# Minibinder mutations against 4-carboxymuconolactone decarboxylase

Target, from Pseudomonadota (possibly one domain of the protein): MVNNPGHQAFGDFAPAAADFTDRVLFGEVWERPQLNSRDRSLITITNLVSQYRINELGFHIKKGIENGLSKEEIIEVITHLAFYAGWPAAMSALNIAKNVFKDLDI

Starting binder, 75 residues: GESVKESYERLYNLMEDIIDEYANDPDVTEDSFMARILAAADEMDDLMNNNPQTAEAQRRMLKILLKHIKALEKR

Here is the predicted structure of the unmutated complex.
């Protein structure tokens, strides 16, 4: 598990933004009880696919698996989103998901 | 020019061919495949966004997406 993902991603270049990411986003928002971590991962993946934010998507697919989403559920989310977010976004997301699954040997 | 119906059929066939080539020819790289399939998908998005949605188009694109998933699993 990667601790301090903001600092891992851009701590050298943008230390304040990295600190806010790790302390506020992951340390506080993700820990709020109104949604569990699985559901937070599901909506985060959905938003990243829909906004074509491929640079963050791989990290959040991996985090989604850690938070209890299955490989099959992630593929189904992307399949569903093809009809709402468009075919290029869905096809890009499938490629990223395949690579994450390969890296995790699943 | 090309009718809307002809544009759908051309794009279905194009996407299916691109996916089949990737699934069956190990010399086709991931980067080449993704460049080609995303260009076709962009054109399909434009076509579908500019025309009334039909059940036929939705079903056909689901089949193409499932074919894409199967090709990724194979490669």

The site was mostly helical, with a hydrophobic stretch formed by target Ile75, Phe83, Trp87, Pro88, Met91 and Leu94 beside polar Asn95, Lys98 and Asn99. The binder met it with helices 2 and 3. All structures and binding outcomes here were predicted by computer, not measured. Each step mutated the incumbent, the best design up to that point.

## 1. Tyr12Gln/Gln53Met/Gln58Met/Leu66Glu

The calculation disfavored Tyr12Gln/Gln53Met/Gln58Met/Leu66Glu. Met58 in helix 3 kept the contact with target Phe83, and loop residue Met53 only grazed Trp87. Positions 12 and 66 made no steady target contact, so making them polar may have disturbed the binder's own packing. Binder Glu30 also lost its hydrogen bond to target Asn99.

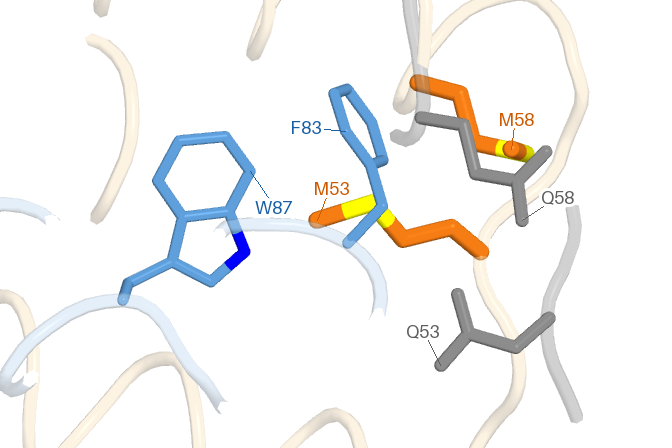
Gln58Met and Gln53Met near target Phe83 and Trp87, with old side chains gray, new ones orange and target residues blue. Here and below, any dashes link polar atoms that lie close in one sampled model; the text counts only contacts that most of the models share.

## 2. Asn49Arg

Asn49Arg left the prediction essentially unchanged and was not kept. Neither side chain at this helix 2 position steadily touched the target.

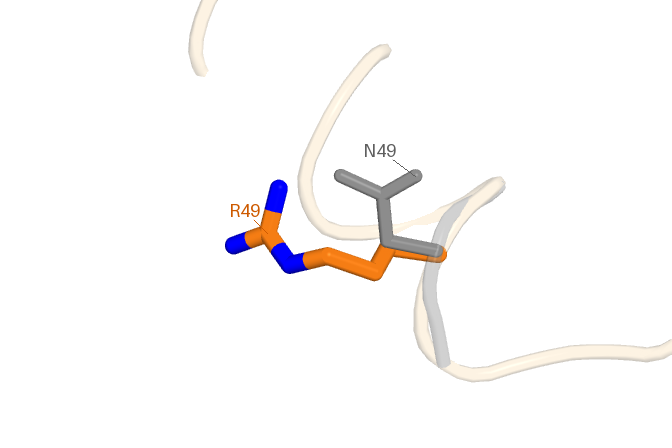
Asn49Arg, with no target residue near enough to draw.

## 3. Gln58Lys

With Gln58Lys the modelled interaction got stronger, making this the incumbent. Both residues lay against target Phe83. Lysine can offer an aromatic ring a long aliphatic stem and a positive charge, which may have helped, although the contacts themselves did not explain the gain.

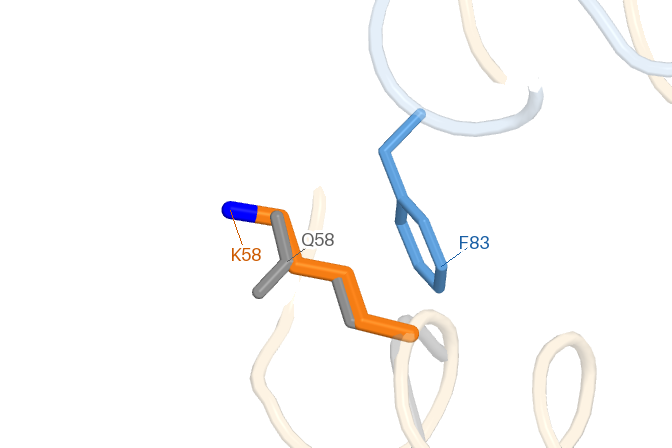
Gln58Lys beside target Phe83.

## 4. Ala41Lys/Met44Lys/Asp45Tyr/Ile69Leu

Ala41Lys/Met44Lys/Asp45Tyr/Ile69Leu came out far behind in the prediction, and the variant could not be placed reliably on the target. In the incumbent, helix 2 fitted Ala41 against target Trp87 and Pro88, while Asp45 hydrogen-bonded to the Trp87 backbone. Crowding this spot and removing the carboxylate were plausible causes, inseparable from the changes at Met44, near Trp87, and Ile69, against Ile75 and Leu94.

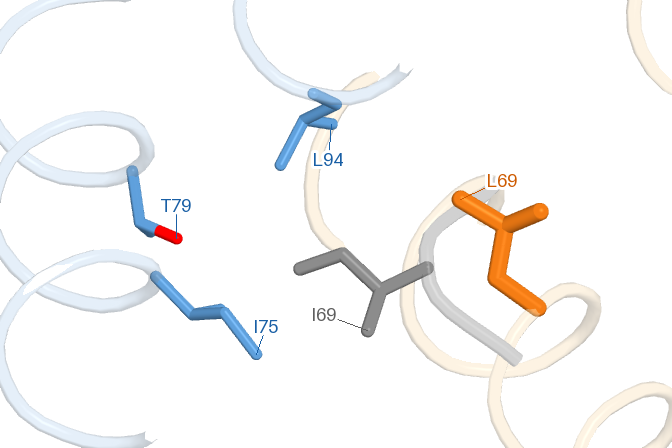
Ile69Leu, overlaid on the earlier design's pose, with target Ile75, Thr79 and Leu94.

## 5. Asp42Ser/Leu65Ile

Asp42Ser/Leu65Ile was favored by the calculation and carried forward. Ser42 in helix 2 only brushed target Pro88, where aspartate had rested against it. Ile65 in helix 3 kept target Thr79, Trp87 and Leu94 but lost Met91, which binder Met15 now reached, while binder His68 gained Leu94. This repacking, or removing a charge beside proline, may have helped.

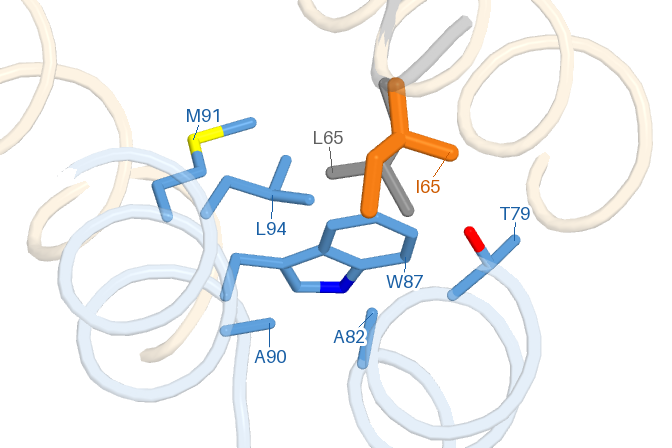
Leu65Ile among target Thr79, Trp87, Met91 and Leu94.

## 6. Met34Ser/Leu38Phe/Ser42Ala/Ile69Val

Met34Ser/Leu38Phe/Ser42Ala/Ile69Val was expected to hurt binding badly. In helix 2, Ser34 traded methionine's packing against target Asn95 for a hydrogen bond, and Phe38 reached Tyr52 as well as Pro88. Ala42 and Val69 kept their predecessors' contacts. Binder His68 also bonded to Asn95, but Glu30 lost its hold there, suggesting that the new bonds were poor replacements.

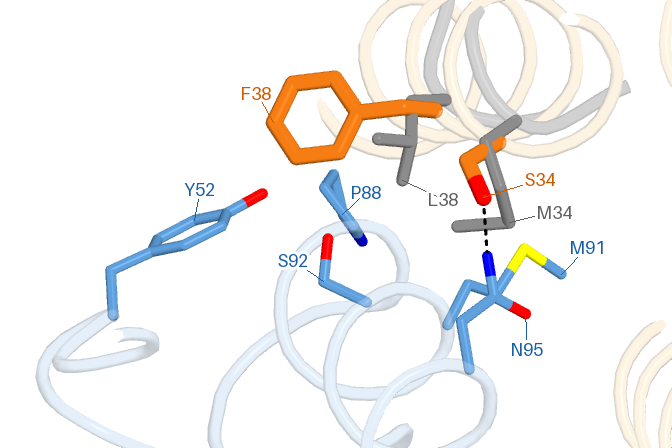
Leu38Phe and Met34Ser near target Tyr52, Pro88 and Asn95.

## 7. Ile69Met/Leu72Lys

The calculation strongly disfavored Ile69Met/Leu72Lys and found no dependable binding arrangement. Both original residues, late in helix 3, had covered target Leu94, with Ile69 also meeting Ile75 and Leu72 meeting Lys98. Lysine at 72 could have weakened that hydrophobic cover and repelled Lys98, though it was not tested alone.

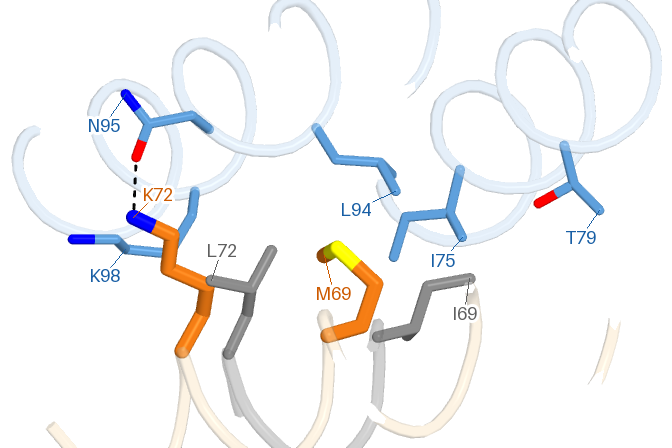
Leu72Lys and Ile69Met with target Ile75, Leu94 and Lys98.

## 8. Tyr8Lys

Tyr8Lys weakened the modelled interaction. Neither residue at this helix 1 position had a steady target contact, yet binder Met15 lost target Met91 and His68 lost Leu94, while Ile37 gained Met91. The tyrosine may have supported the interface indirectly by bracing the helices.

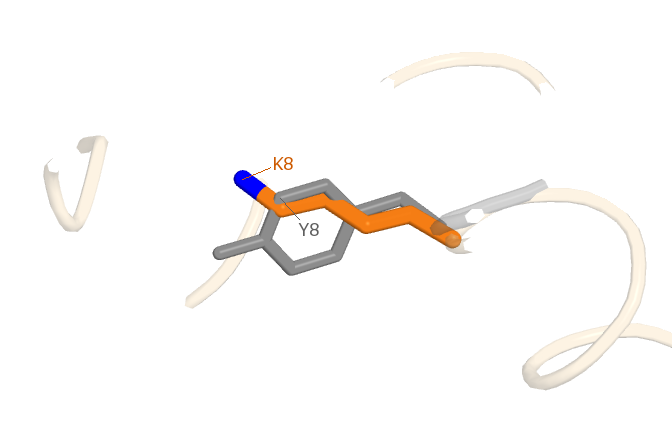
Tyr8Lys, with no target residue within drawing range.

## 9. Ser7Ala/Ser42Glu/Ile65Leu/His68Phe

Ser7Ala/Ser42Glu/Ile65Leu/His68Phe came out ahead in the prediction and became the incumbent. The restored Leu65 regained target Met91, and Phe68 took over histidine's contacts with Met91 and Leu94. A fully nonpolar ring should suit those side chains, but no mutation could be credited individually. Ala7 in helix 1 made no steady target contact, and Glu42, like serine, skimmed Pro88.

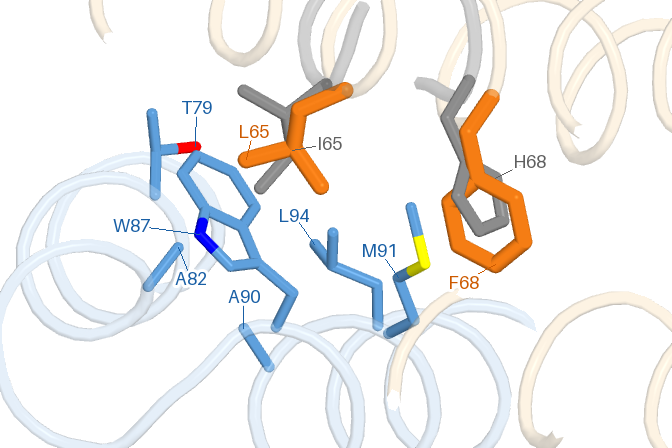
Ile65Leu and His68Phe against target Trp87, Met91 and Leu94.

## 10. Ala41Met/Asp45Tyr

After Ala41Met/Asp45Tyr the modelled interaction was much weaker. Met41 added target Met91 to alanine's contacts. Tyr45 lay along Gly86, Trp87 and Pro88 but lacked aspartate's backbone hydrogen bond. Binder Lys58 also lost Phe83 and Leu65 lost Met91, as though bulk on helix 2 had unseated helix 3.

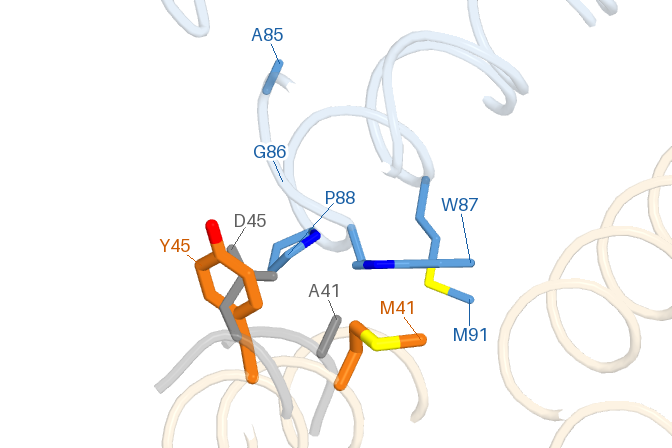
Asp45Tyr and Ala41Met around target Gly86, Trp87, Pro88 and Met91.

## 11. Ile69Tyr

Ile69Tyr was about neutral in the calculation, so the incumbent stood. Tyrosine reached target Ile75 in addition to Leu94, and binder Glu73 formed a salt bridge with target Lys71. Binder Glu30 lost its Asn99 bond and Leu72 lost Leu94, perhaps cancelling those gains.

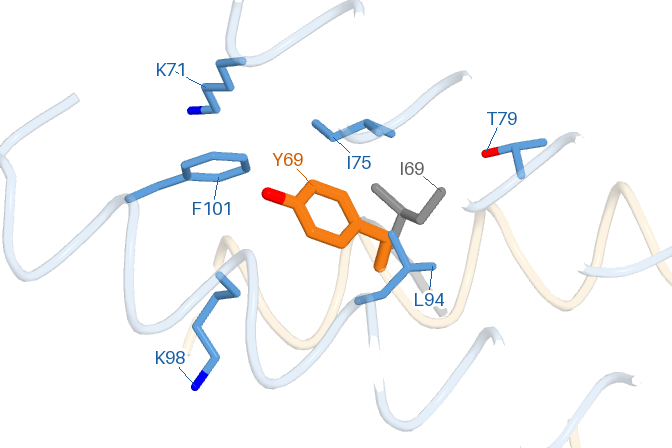
Ile69Tyr near target Lys71, Ile75 and Leu94.

## 12. Ile69Ala/Leu72Trp

Ile69Ala/Leu72Trp fell behind in the prediction. Alanine hardly reached target Leu94, while Trp72 met the same Leu94, Asn95 and Lys98 as leucine had. Binder Glu30 lost its bond to Asn99. Extra bulk at 72 apparently did not make up for the packing removed at 69.

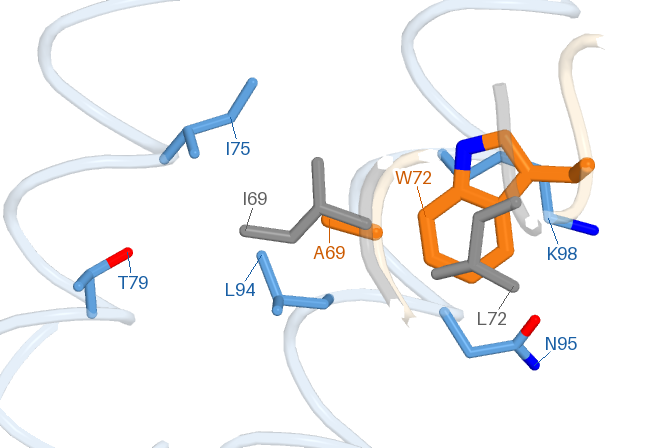
Leu72Trp and Ile69Ala facing target Leu94, Asn95 and Lys98.

## 13. Tyr22Glu/Met61Ile

Tyr22Glu/Met61Ile was heavily disfavored by the calculation. Glu22 in helix 1 gave up tyrosine's faint contact with target Lys98, while Ile61 in helix 3 still touched Trp87. Binder Lys58 lost Phe83, and binder Arg75 came near the like-charged Lys98. A shift of helix 3 could account for both, though either mutation might have caused it.

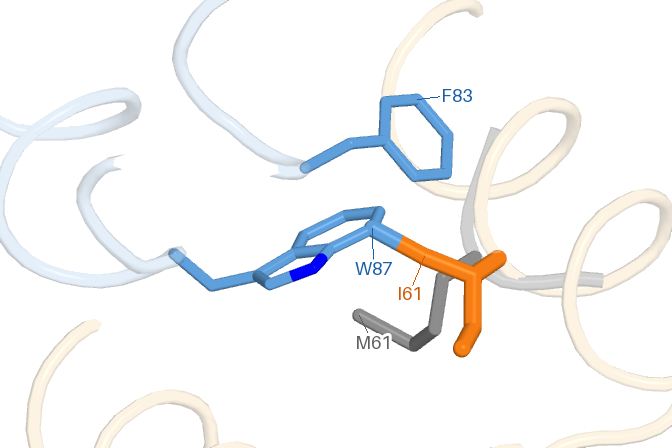
Met61Ile beside target Phe83 and Trp87.

## 14. Glu30Asp/Leu38Lys/Ala41Phe/Leu72Ala

Glu30Asp/Leu38Lys/Ala41Phe/Leu72Ala was expected to hurt considerably. The shorter Asp30 in helix 2 kept the salt bridge to target Lys98 but lost the hydrogen bonds to Asn95 and Asn99. Lys38 left Pro88, and Ala72 retained only Lys98. Phe41 gained Met91, but binder Asp45 lost its Trp87 backbone bond, again suggesting crowding at 41.

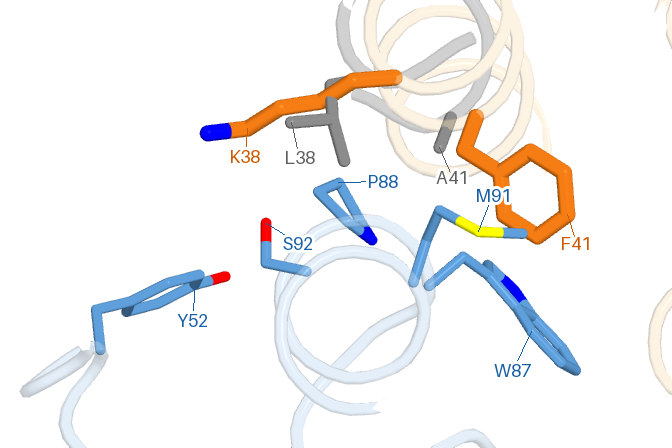
Ala41Phe and Leu38Lys near target Trp87, Pro88, Met91 and Ser92.

## 15. Glu30Tyr/Lys58Glu/Ile64Pro/Phe68Leu

Glu30Tyr/Lys58Glu/Ile64Pro/Phe68Leu sharply weakened the modelled interaction. Tyr30 still bonded to target Asn95 but lost the Asn99 bond and Lys98 salt bridge. Glu58 stayed against Phe83 with the opposite charge, and Leu68 lost Leu94. Pro64 met Trp87 where isoleucine had grazed Met91. Proline disrupts helical hydrogen bonding and may have distorted helix 3, where Leu65 lost Met91 and Leu94.

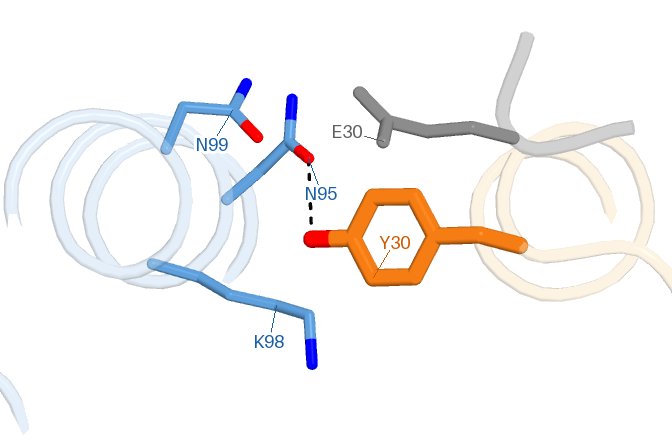
Glu30Tyr with target Asn95, Lys98 and Asn99.

## 16. Lys58Gln/Phe68His

Lys58Gln/Phe68His ranked far behind in the prediction, with no trustworthy placement on the target. It restored the starting residues opposite target Phe83 and the Met91/Leu94 patch. This supported the value of Lys58 and Phe68 as a pair, although the severity was unexplained, since the starting design had formed an interface without them.

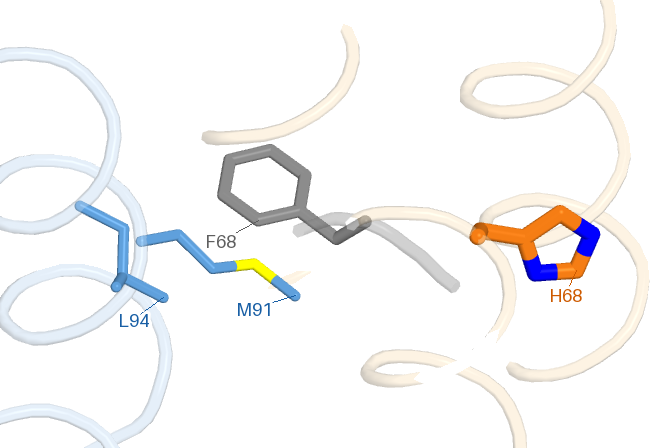
Phe68His, overlaid on the earlier design's pose, with target Met91 and Leu94.

## 17. Leu62Phe

Leu62Phe made no appreciable difference to predicted binding and was not adopted. The ring, in helix 3, kept target Phe83 and added Thr79, so there seemed to be room but little reward for filling it.

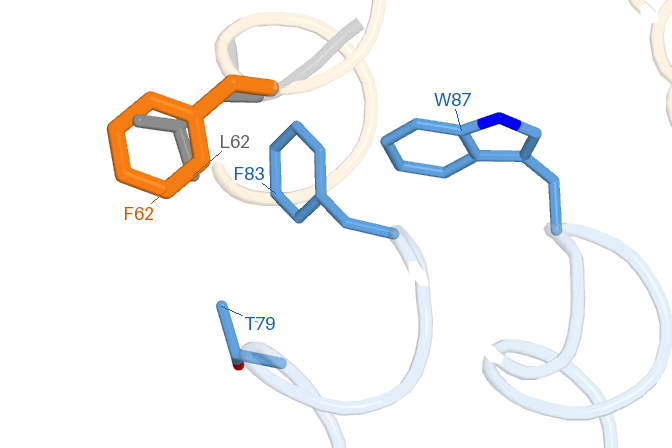
Leu62Phe near target Thr79, Phe83 and Trp87.

## 18. Lys58His/Leu62Met/Leu65Val/Ile69Leu

The calculation put Lys58His/Leu62Met/Leu65Val/Ile69Leu far behind. His58 and Met62 kept target Phe83, Met62 added Thr79, and Leu69 kept Leu94. Val65 held only Trp87, losing Thr79, Met91 and Leu94. Valine was probably too short for this central position, though losing Lys58 may also have mattered.

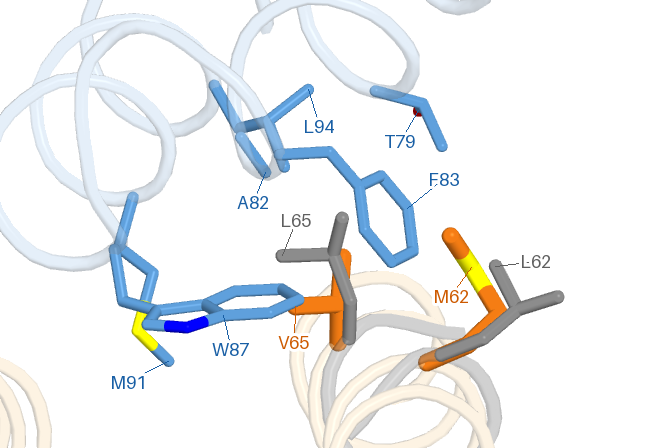
Leu65Val and Leu62Met among target Thr79, Phe83, Trp87, Met91 and Leu94.

## 19. Asp45Ser/Ile69Gln

Asp45Ser/Ile69Gln was expected to hurt. Ser45 lost the hydrogen bond to the target Trp87 backbone and only brushed Trp87 and Pro88. Gln69 left Leu94 and just reached Ile75. Losing either the polar anchor or the hydrophobic contact could have been responsible.

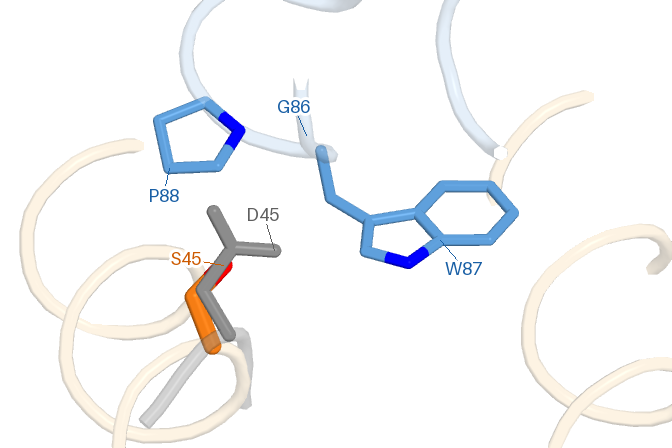
Asp45Ser beside target Gly86, Trp87 and Pro88.

## The best design and what the target wants

The step 9 design finished best, with a confidently modelled interface and predicted binding far stronger than at the start. Its net mutations were Ser7Ala/Asp42Glu/Gln58Lys/His68Phe.

Final binder: GESVKEAYERLYNLMEDIIDEYANDPDVTEDSFMARILAAAEEMDDLMNNNPQTAEAKRRMLKILLKFIKALEKR

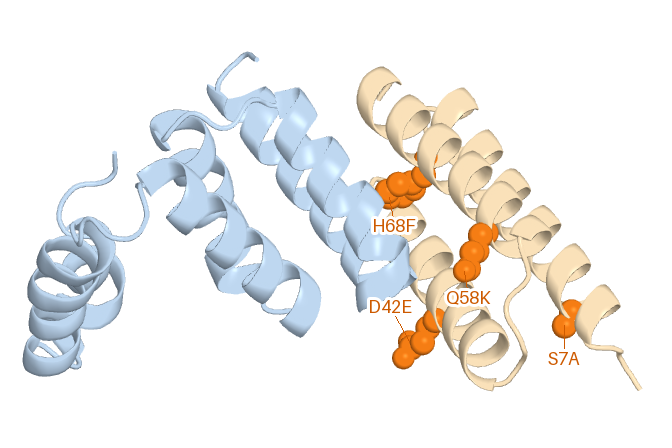
The final complex, with the target pale blue, the binder pale orange and side chains that differ from the start as orange spheres.

The predictions favored a hydrophobic face on binder helix 3: Leu65, or possibly isoleucine, spanning target Thr79, Trp87 and Leu94; Phe68 over Met91 and Leu94; and Ile69 and Leu72 covering Leu94. Lysine at 58, against target Phe83, was the only gain isolated to one mutation. Phe62 and Tyr69 were tolerated without benefit.

On helix 2, they favored a small Ala41 against target Trp87 and Pro88, with Leu38 also on Pro88. Acidic residues anchored either side, Asp45 at the target Trp87 backbone and Glu30 at Asn95, Lys98 and Asn99.

Variants that enlarged binder position 41, replaced either acidic anchor or Leu72, shortened 65 or put proline in helix 3 all fell behind in the predictions. These changes came in combinations, so each warning remained an inference. Tyr8Lys was disfavored on its own, showing that residues away from the interface could matter too.